# Binding the polymer-forming protein of Marivita hallyeonensis

Target sequence: MMNEKIEGDCILNSDEKITGLVVGSLTIPTGVHCELNGTVTSDVIAELGATVAINGTVGGNLISSGAEVDVRGVISGKIIDKSDTMSVRVHSGAVVSGERKP

Starting binder: SIEEEFLEYVNKLIELFEKGDKKGLREFQKEVNEEIIKFVKEFEKKNEYIEEYYIQFLTALNNLAVEYIEILDEQ

Computed backbone of the complex, before any changes:
């Protein structure tokens, strides 16, 4: 559980529930499960085989290389899904301000 | 004032939980998260310290809302 402020880009190395603030980008690597209830001021980058629940705020883009992503919170930028699986799911009530691709 | 606005957010959150209003809590999250985006954009442009504090406060409110929904789901 990460409920502190992190300055700079953050790359997870184990499953985490993030409740605090990341001043930078957040990368969720292959095989890692992340529940983001906090705030990331820049991009969230989810690698192939990651599992991410976004209940909080992403100030930049959500970039997925085939991760399983559920979006219930707010993404200020775009959703950039680099896979054919369309495994980024945007739930009722979520806000994505930018263009989704694809 | 900003303090009055923050108190209004806190009071609303408590009211929604006491009512068991899960739909209201999810709508509260949407509102708070949209407000966070406003401060993230200001944080990137200007005086980072003050906007960062606002982001942290609003982020904590969202976390509480998530926890309150989980508690209500267990009932």

Every structure and outcome here comes from computational prediction, and none has been measured in a laboratory.

## Two helices around the target's Thr57

Design 1 makes the swaps Gln29→Lys in binder helix 2 and Gln56→Tyr and Thr59→Leu in helix 3. It ranks worse than the starting binder, and no reliable binding position emerges. Both glutamines only graze the target, but Thr59 rests on the target's Gly38 and hydrogen-bonds to its Thr39. Leucine has no hydroxyl to make that bond, which may contribute to the loss.

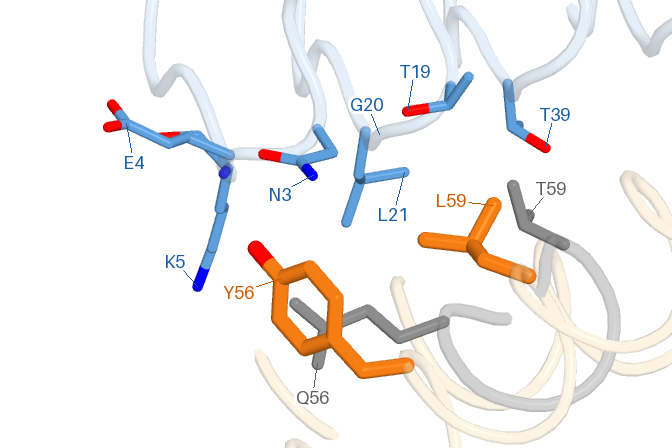
Thr59→Leu and Gln56→Tyr near target Thr19, Leu21 and Thr39, with old side chains gray, new ones orange and target residues blue. Dashes in these pictures mark polar contacts in a single prediction; the text follows the consensus of the predictions, so the two can differ.

Design 2 returns to the start and combines Gln29→Lys, Asn33→Ser and Asn62→Gln. It ranks far better and becomes the best design so far. Lys29 hydrogen-bonds to the backbone of the target's Arg72 and Gly93, a natural role for a long side chain with an amine tip. The smaller Ser33 keeps asparagine's hydrogen bond to target Thr57 and its packing on Val74. Gln62 leaves the backbone of target Asn37 to lie on Gly56 and bond to Thr57 too.

The whole binder shifts. Its Arg26 settles on the target's Gly93 and Val95, while its Glu52 gives up a salt bridge to target Lys5. The gain belongs to the swaps as a set, and all are carried forward.

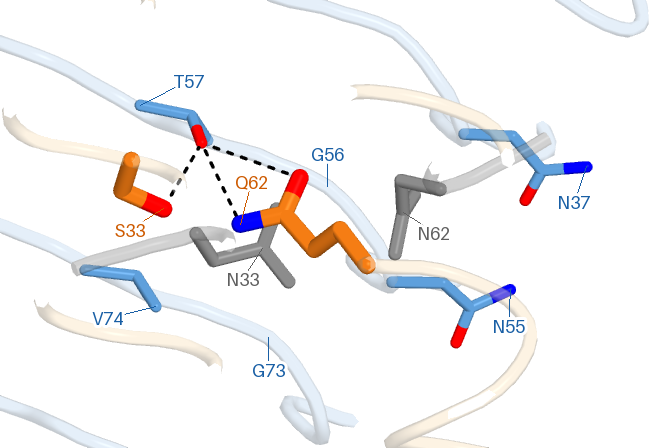
Asn33→Ser and Asn62→Gln beside target Asn37, Gly56, Thr57 and Val74.

## Helix 2 beside the target's Ser76 and Val95

Design 3, with Ile37→Arg, Ile50→Glu and Val66→Asn, ranks far worse than the best design so far. Binder Ile37 packs on the target's Thr41 and Thr57, whereas arginine only brushes Ser76. In helix 3, Asn66 trades valine's packing on target Arg72 for a bond to the Asn55 backbone, and position 50 has little contact either way. Binder Ser33 also loses hold of Thr57. Polar groups seem a poor exchange for this nonpolar packing.

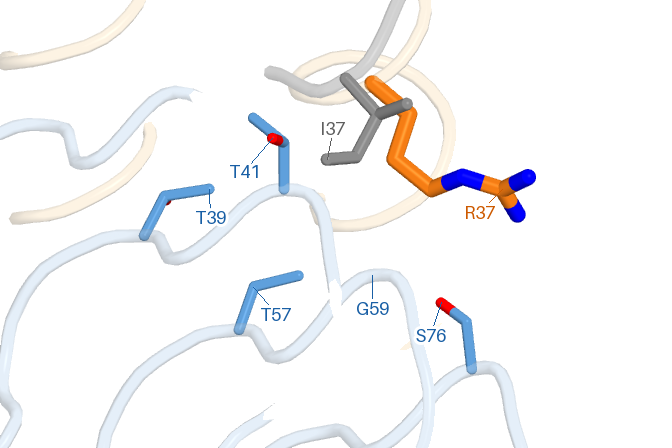
Ile37→Arg among target Thr41, Thr57 and Ser76.

Design 4 pairs Lys30→Gln with Ile37→Arg and ranks worse. Gln30 lies on the target's Val95 just as lysine does. Arg37 now hydrogen-bonds to target Ser76, but isoleucine's packing is again gone, as is the bond from binder Ser33 to Thr57. The repetition suggests that arginine here unsettles the neighbouring contact.

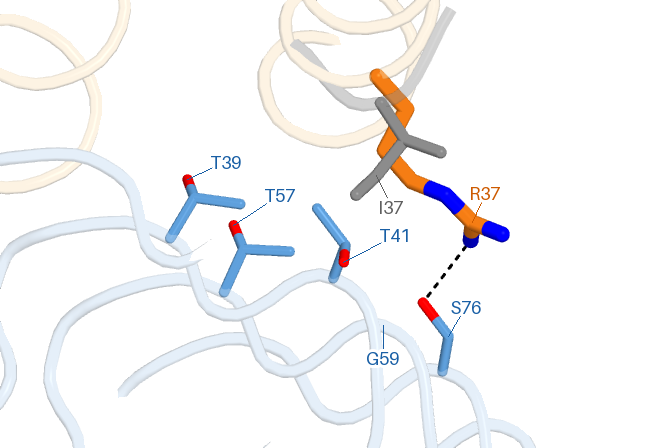
Ile37→Arg with target Thr39, Thr41, Thr57 and Ser76.

With Lys30→Arg and Glu70→Ser, design 5 ranks about the same, and neither swap is kept. Arg30 preserves the packing on target Val95. Ser70, in helix 3, loses glutamate's salt bridge to target Arg72, and binder Asp73 loses its bond to Ser92. These polar contacts appear dispensable, unless the arginine offsets their loss.

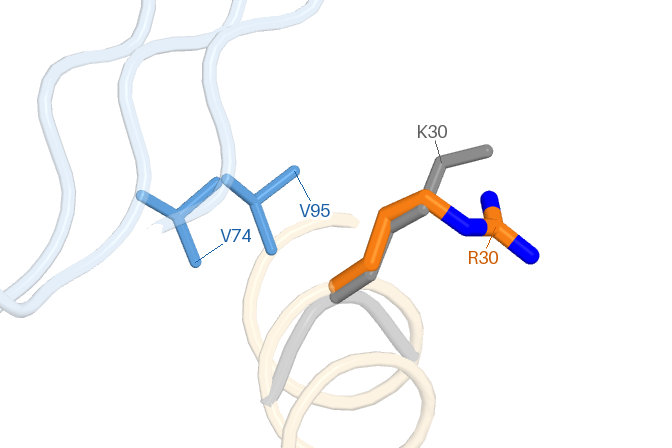
Lys30→Arg beside target Val74 and Val95.

## The target's Leu21 strand and Thr57 loop

Design 6 introduces Val40→Lys, Glu44→Lys and Asp73→Glu. It ranks far worse, with no dependable placement on the target. In the best design so far, binder Val40 packs on the target's Leu21 and Val23, Glu44 touches Val23, and Asp73 bonds to Ser92. Putting lysines against a hydrophobic strand is a plausible cause, since burying a charge is costly.

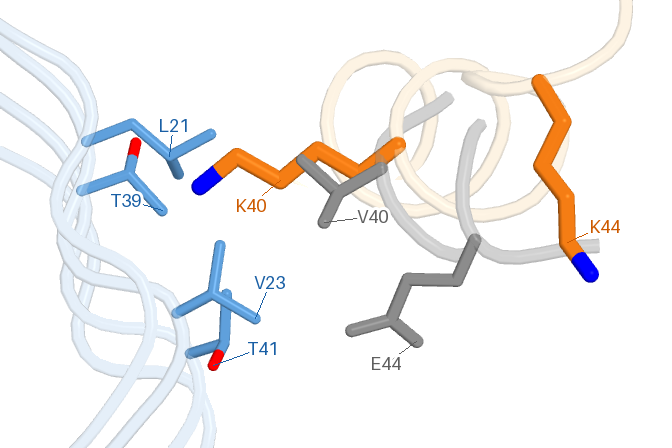
Val40→Lys and Glu44→Lys, overlaid on the earlier design's pose, near target Leu21 and Val23.

The swaps in design 7 are Lys29→Gln, Ser33→Asn and Gln62→Asp. This design ranks far worse, and its position is uncertain. It removes the side chains that bond to the target's Thr57 and to the backbone of Arg72 and Gly93. The sequence is now the starting binder with aspartate for asparagine at 62. Aspartate is shorter than glutamine and, unlike either amide, cannot ordinarily donate a hydrogen bond, which may matter here.

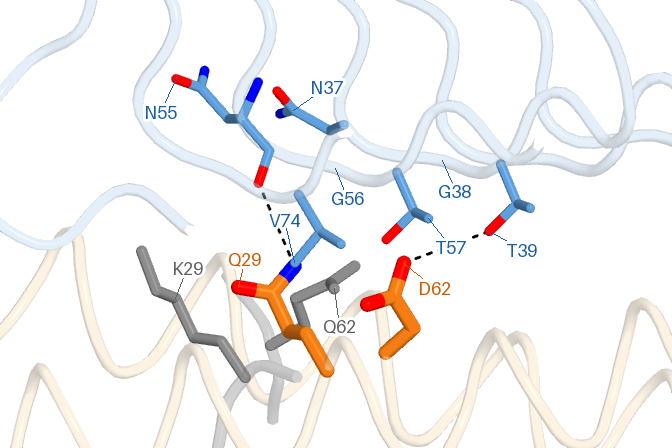
Lys29→Gln and Gln62→Asp near target Asn55, Gly56 and Thr57.

Design 8 carries Lys30→Phe and Ser33→Thr, and ranks worse. Phe30 still packs on the target's Val95, and Thr33 reproduces serine's bond to Thr57 and its packing on Thr57 and Val74. The contacts do not explain the decline.

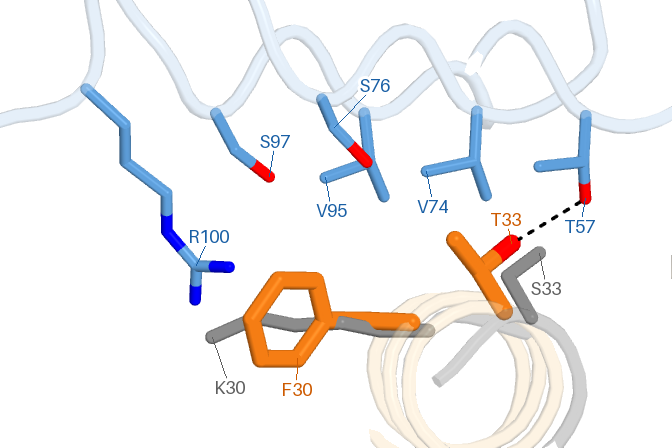
Ser33→Thr and Lys30→Phe facing target Thr57, Val74 and Val95.

Lys29→Arg, Val40→Arg and Gln62→Phe make up design 9, which ranks far worse and finds no convincing pose. Arginine keeps the charge at 29 but presents a broader tip to the target backbone. Arg40 replaces a nonpolar contact on target Leu21 and Val23 with a charged group, and the Phe62 ring cannot replace glutamine's bond to Thr57. Any of these could be responsible.

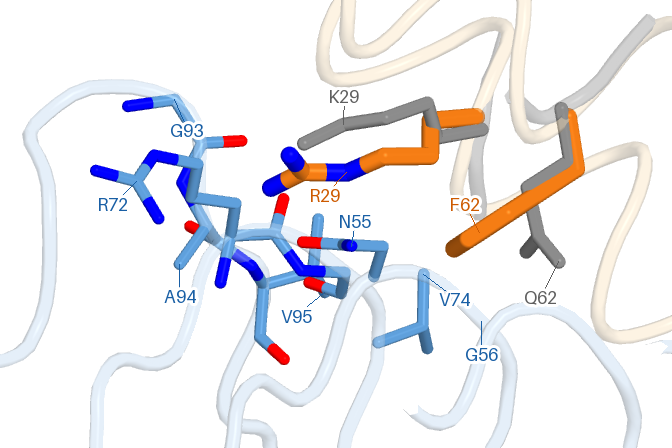
Gln62→Phe and Lys29→Arg, overlaid on the earlier design's pose, near target Gly56, Arg72 and Gly93.

## Around the target loop from Ser92 to Val95

Design 10 combines Arg26→Lys, Ser33→Met and Gln62→Leu. It ranks far worse. Lys26, in helix 2, keeps arginine's packing on the target's Gly93 and Val95. Met33 packs on target Thr57, Val74 and Ser76, and Leu62 still covers Gly56, but neither hydrogen-bonds to Thr57. The likely lesson is that covering this threonine does not substitute for satisfying its polar groups.

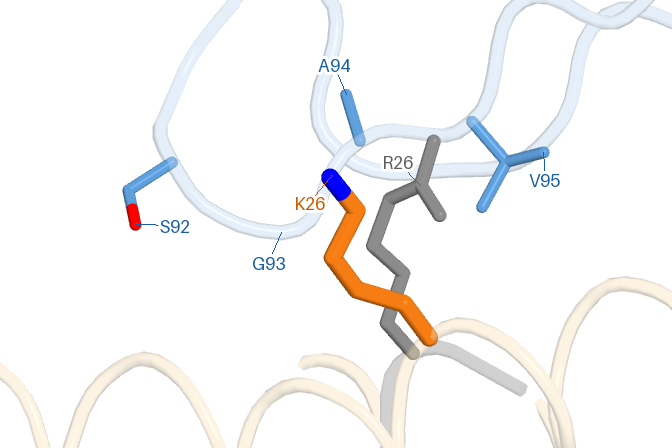
Arg26→Lys beside target Ser92, Gly93, Ala94 and Val95.

Design 11, with Arg26→Asp and Asp73→Leu, also ranks far worse. The short Asp26 touches the target's Gly93 but no longer reaches Val95, and Leu73 barely meets Ser92, where aspartate makes a hydrogen bond. Design 5 loses that bond without an overall penalty, so suspicion falls more on the shortening and charge reversal at binder position 26.

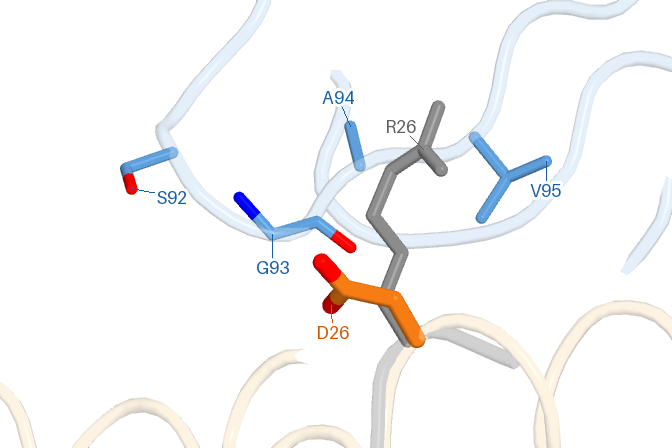
Arg26→Asp against the target loop from Ser92 to Val95.

In design 12 the swaps are Phe43→Val, Glu44→Leu and Gln62→Tyr. The result ranks far worse and cannot be placed with confidence. Binder Phe43 has no persistent contact to lose, while Glu44 touches target Val23. As in design 9, a rigid ring replaces the glutamine lying on the target's Gly56 and bonding to Thr57, and it may simply be too bulky.

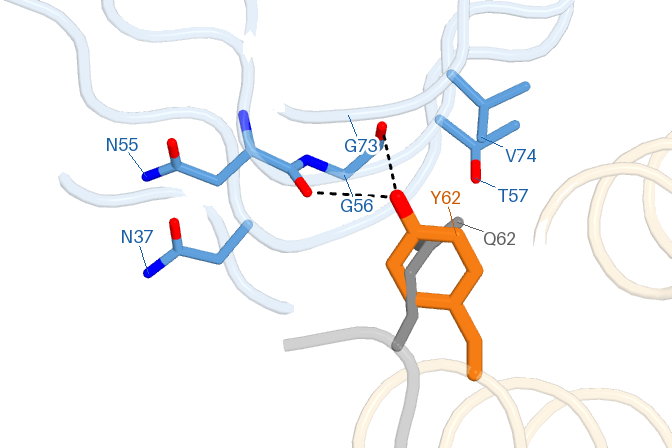
Gln62→Tyr near target Asn55, Gly56, Thr57 and Val74.

Design 13 makes Arg26→Phe and Lys29→Tyr, and ranks far worse, again without a settled pose. The swaps remove arginine's packing on the target's Gly93 and Val95 and lysine's bonds to the backbone of Arg72 and Gly93. Exposed backbone carbonyls generally suit flexible, positively charged donors, and aromatic rings are probably poor substitutes.

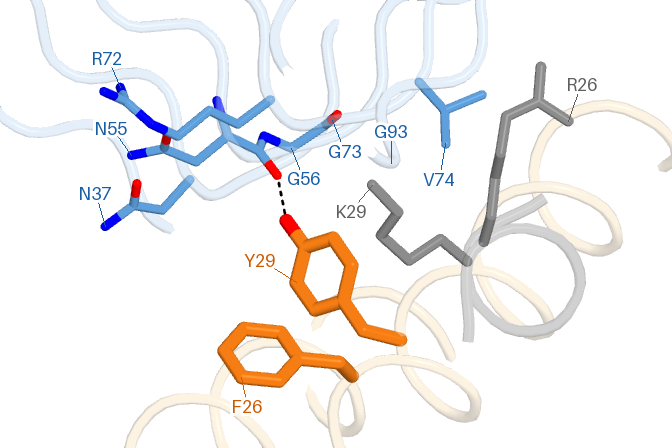
Lys29→Tyr and Arg26→Phe near target Arg72, Val74 and Gly93.

Design 14 brings in Phe43→Gln and Ile69→Tyr. It ranks better, and both swaps pass into the new best design so far. Binder position 43 has no steady contact before or after. In helix 3, Ile69 only packs on the target's Gly93, whereas Tyr69 packs on Ser92 and Gly93 and hydrogen-bonds to both the side chain and backbone of Ser92. Binder Asp73 gives up its own bond to that serine. Tyrosine, offering a flat ring and a hydroxyl, is the likelier source of the gain, though it is not tested alone.

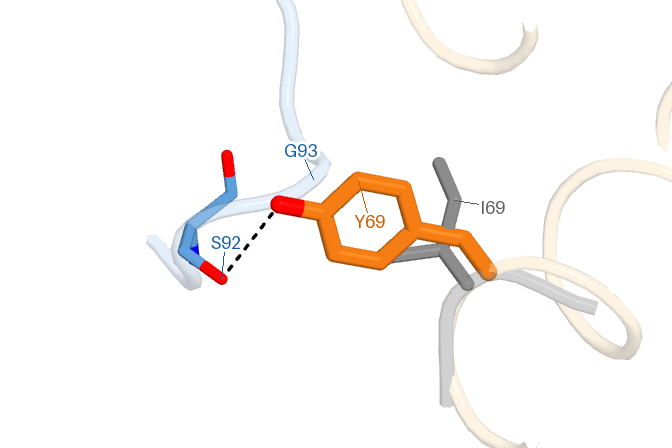
Ile69→Tyr beside target Ser92 and Gly93.

## The face of helix 3

Design 15 adds Gln56→Phe and Thr59→Leu, and ranks worse than the new best design so far. Binder Gln56 has no lasting contact and Thr59 only skims the target, while both replacements pack on target Gly20 and Leu59 also meets Gly38. However, binder Ile37 loses its packing on Thr57. Bulk at this edge may tilt the binder away from the centre, which would also fit design 1.

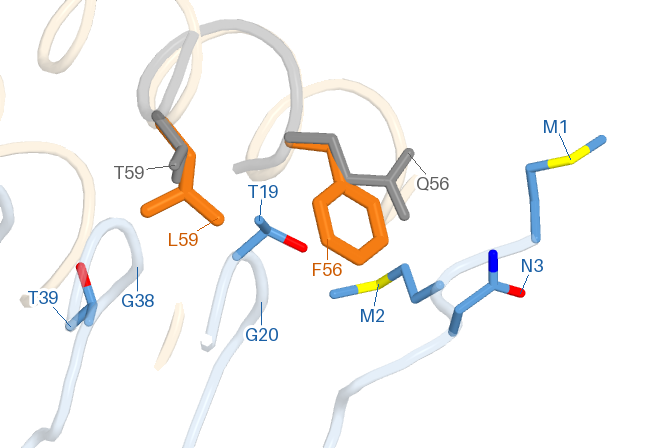
Thr59→Leu and Gln56→Phe near target Thr19, Gly20 and Gly38.

With Ile36→Ser, Glu51→Ile and Gln62→Thr, design 16 ranks worse. Ser36, in helix 2, loses isoleucine's packing on the target's Thr39, and Ile51 gains only a glancing touch on Leu21. Thr62 stays on target Gly56 but makes no bond to Thr57, presumably because its hydroxyl cannot reach as far as glutamine's amide.

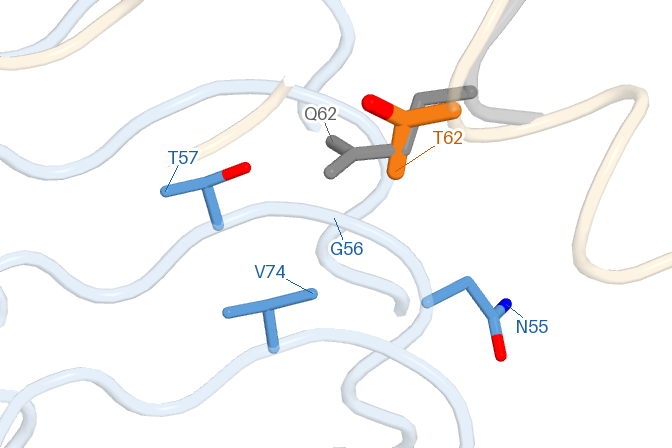
Gln62→Thr beside target Gly56 and Thr57.

Design 17 pairs Gln62→Ala with Val66→Trp and ranks far worse. Ala62 loses both the packing on the target's Gly56 and the bond to Thr57. Trp66 keeps valine's contact with target Arg72 and adds Asn55, while binder Glu70 no longer packs on Arg72. Helix 2 picks up some packing, but apparently not enough to compensate.

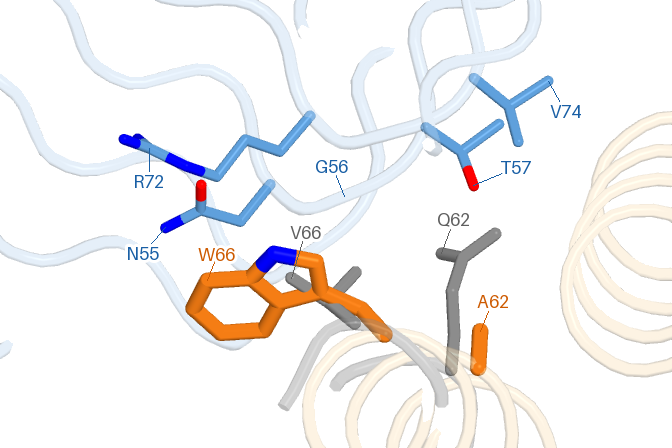
Val66→Trp and Gln62→Ala near target Asn55, Gly56, Thr57 and Arg72.

## What the target wants

Design 14 is the best overall. It carries Gln29→Lys, Asn33→Ser, Phe43→Gln, Asn62→Gln and Ile69→Tyr, ranks far better than the start, and has a confidently predicted interface.

Final binder: SIEEEFLEYVNKLIELFEKGDKKGLREFKKEVSEEIIKFVKEQEKKNEYIEEYYIQFLTALQNLAVEYYEILDEQ

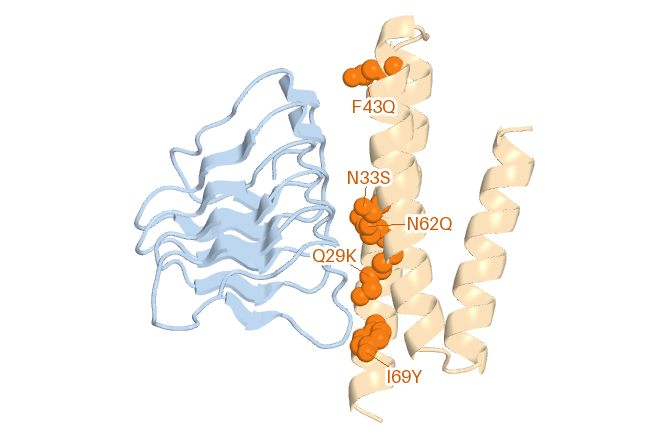
The final complex, with the target pale blue, the binder pale orange and side chains that differ from the start as orange spheres.

The predictions favor a binder that hydrogen-bonds to the target's Thr57 from both helices, through a small serine at 33 and a glutamine at 62. Every design that replaces Gln62 ranks worse, though each also carries other swaps.

For the target's loops at Arg72 and Ser92 to Val95, they favor side chains that can bond to exposed backbone. Binder Lys29 reaches Arg72 and Gly93, Tyr69 holds Ser92, and Arg26, in the final model, bonds to Ser92 and Ala94 while lying on Gly93 and Val95. Binder Asn63 makes a similar backbone bond at target Asn37.

Modest nonpolar side chains supply much of the packing: binder Ile36 on target Thr39, Ile37 on Thr41 and Thr57, Val40 on Leu21, and Val66 on Arg72. Binder position 30 appears to accept lysine or arginine over Val95, and Glu70's salt bridge to Arg72 seems optional.

On the binder, the predictions argue against positive charges at 37 and 40, an acid at 26, aromatic rings at 26, 29 and 62, and added bulk at 56 and 59. Above all, they disfavor gaining peripheral contacts at the expense of those on the target's Thr57.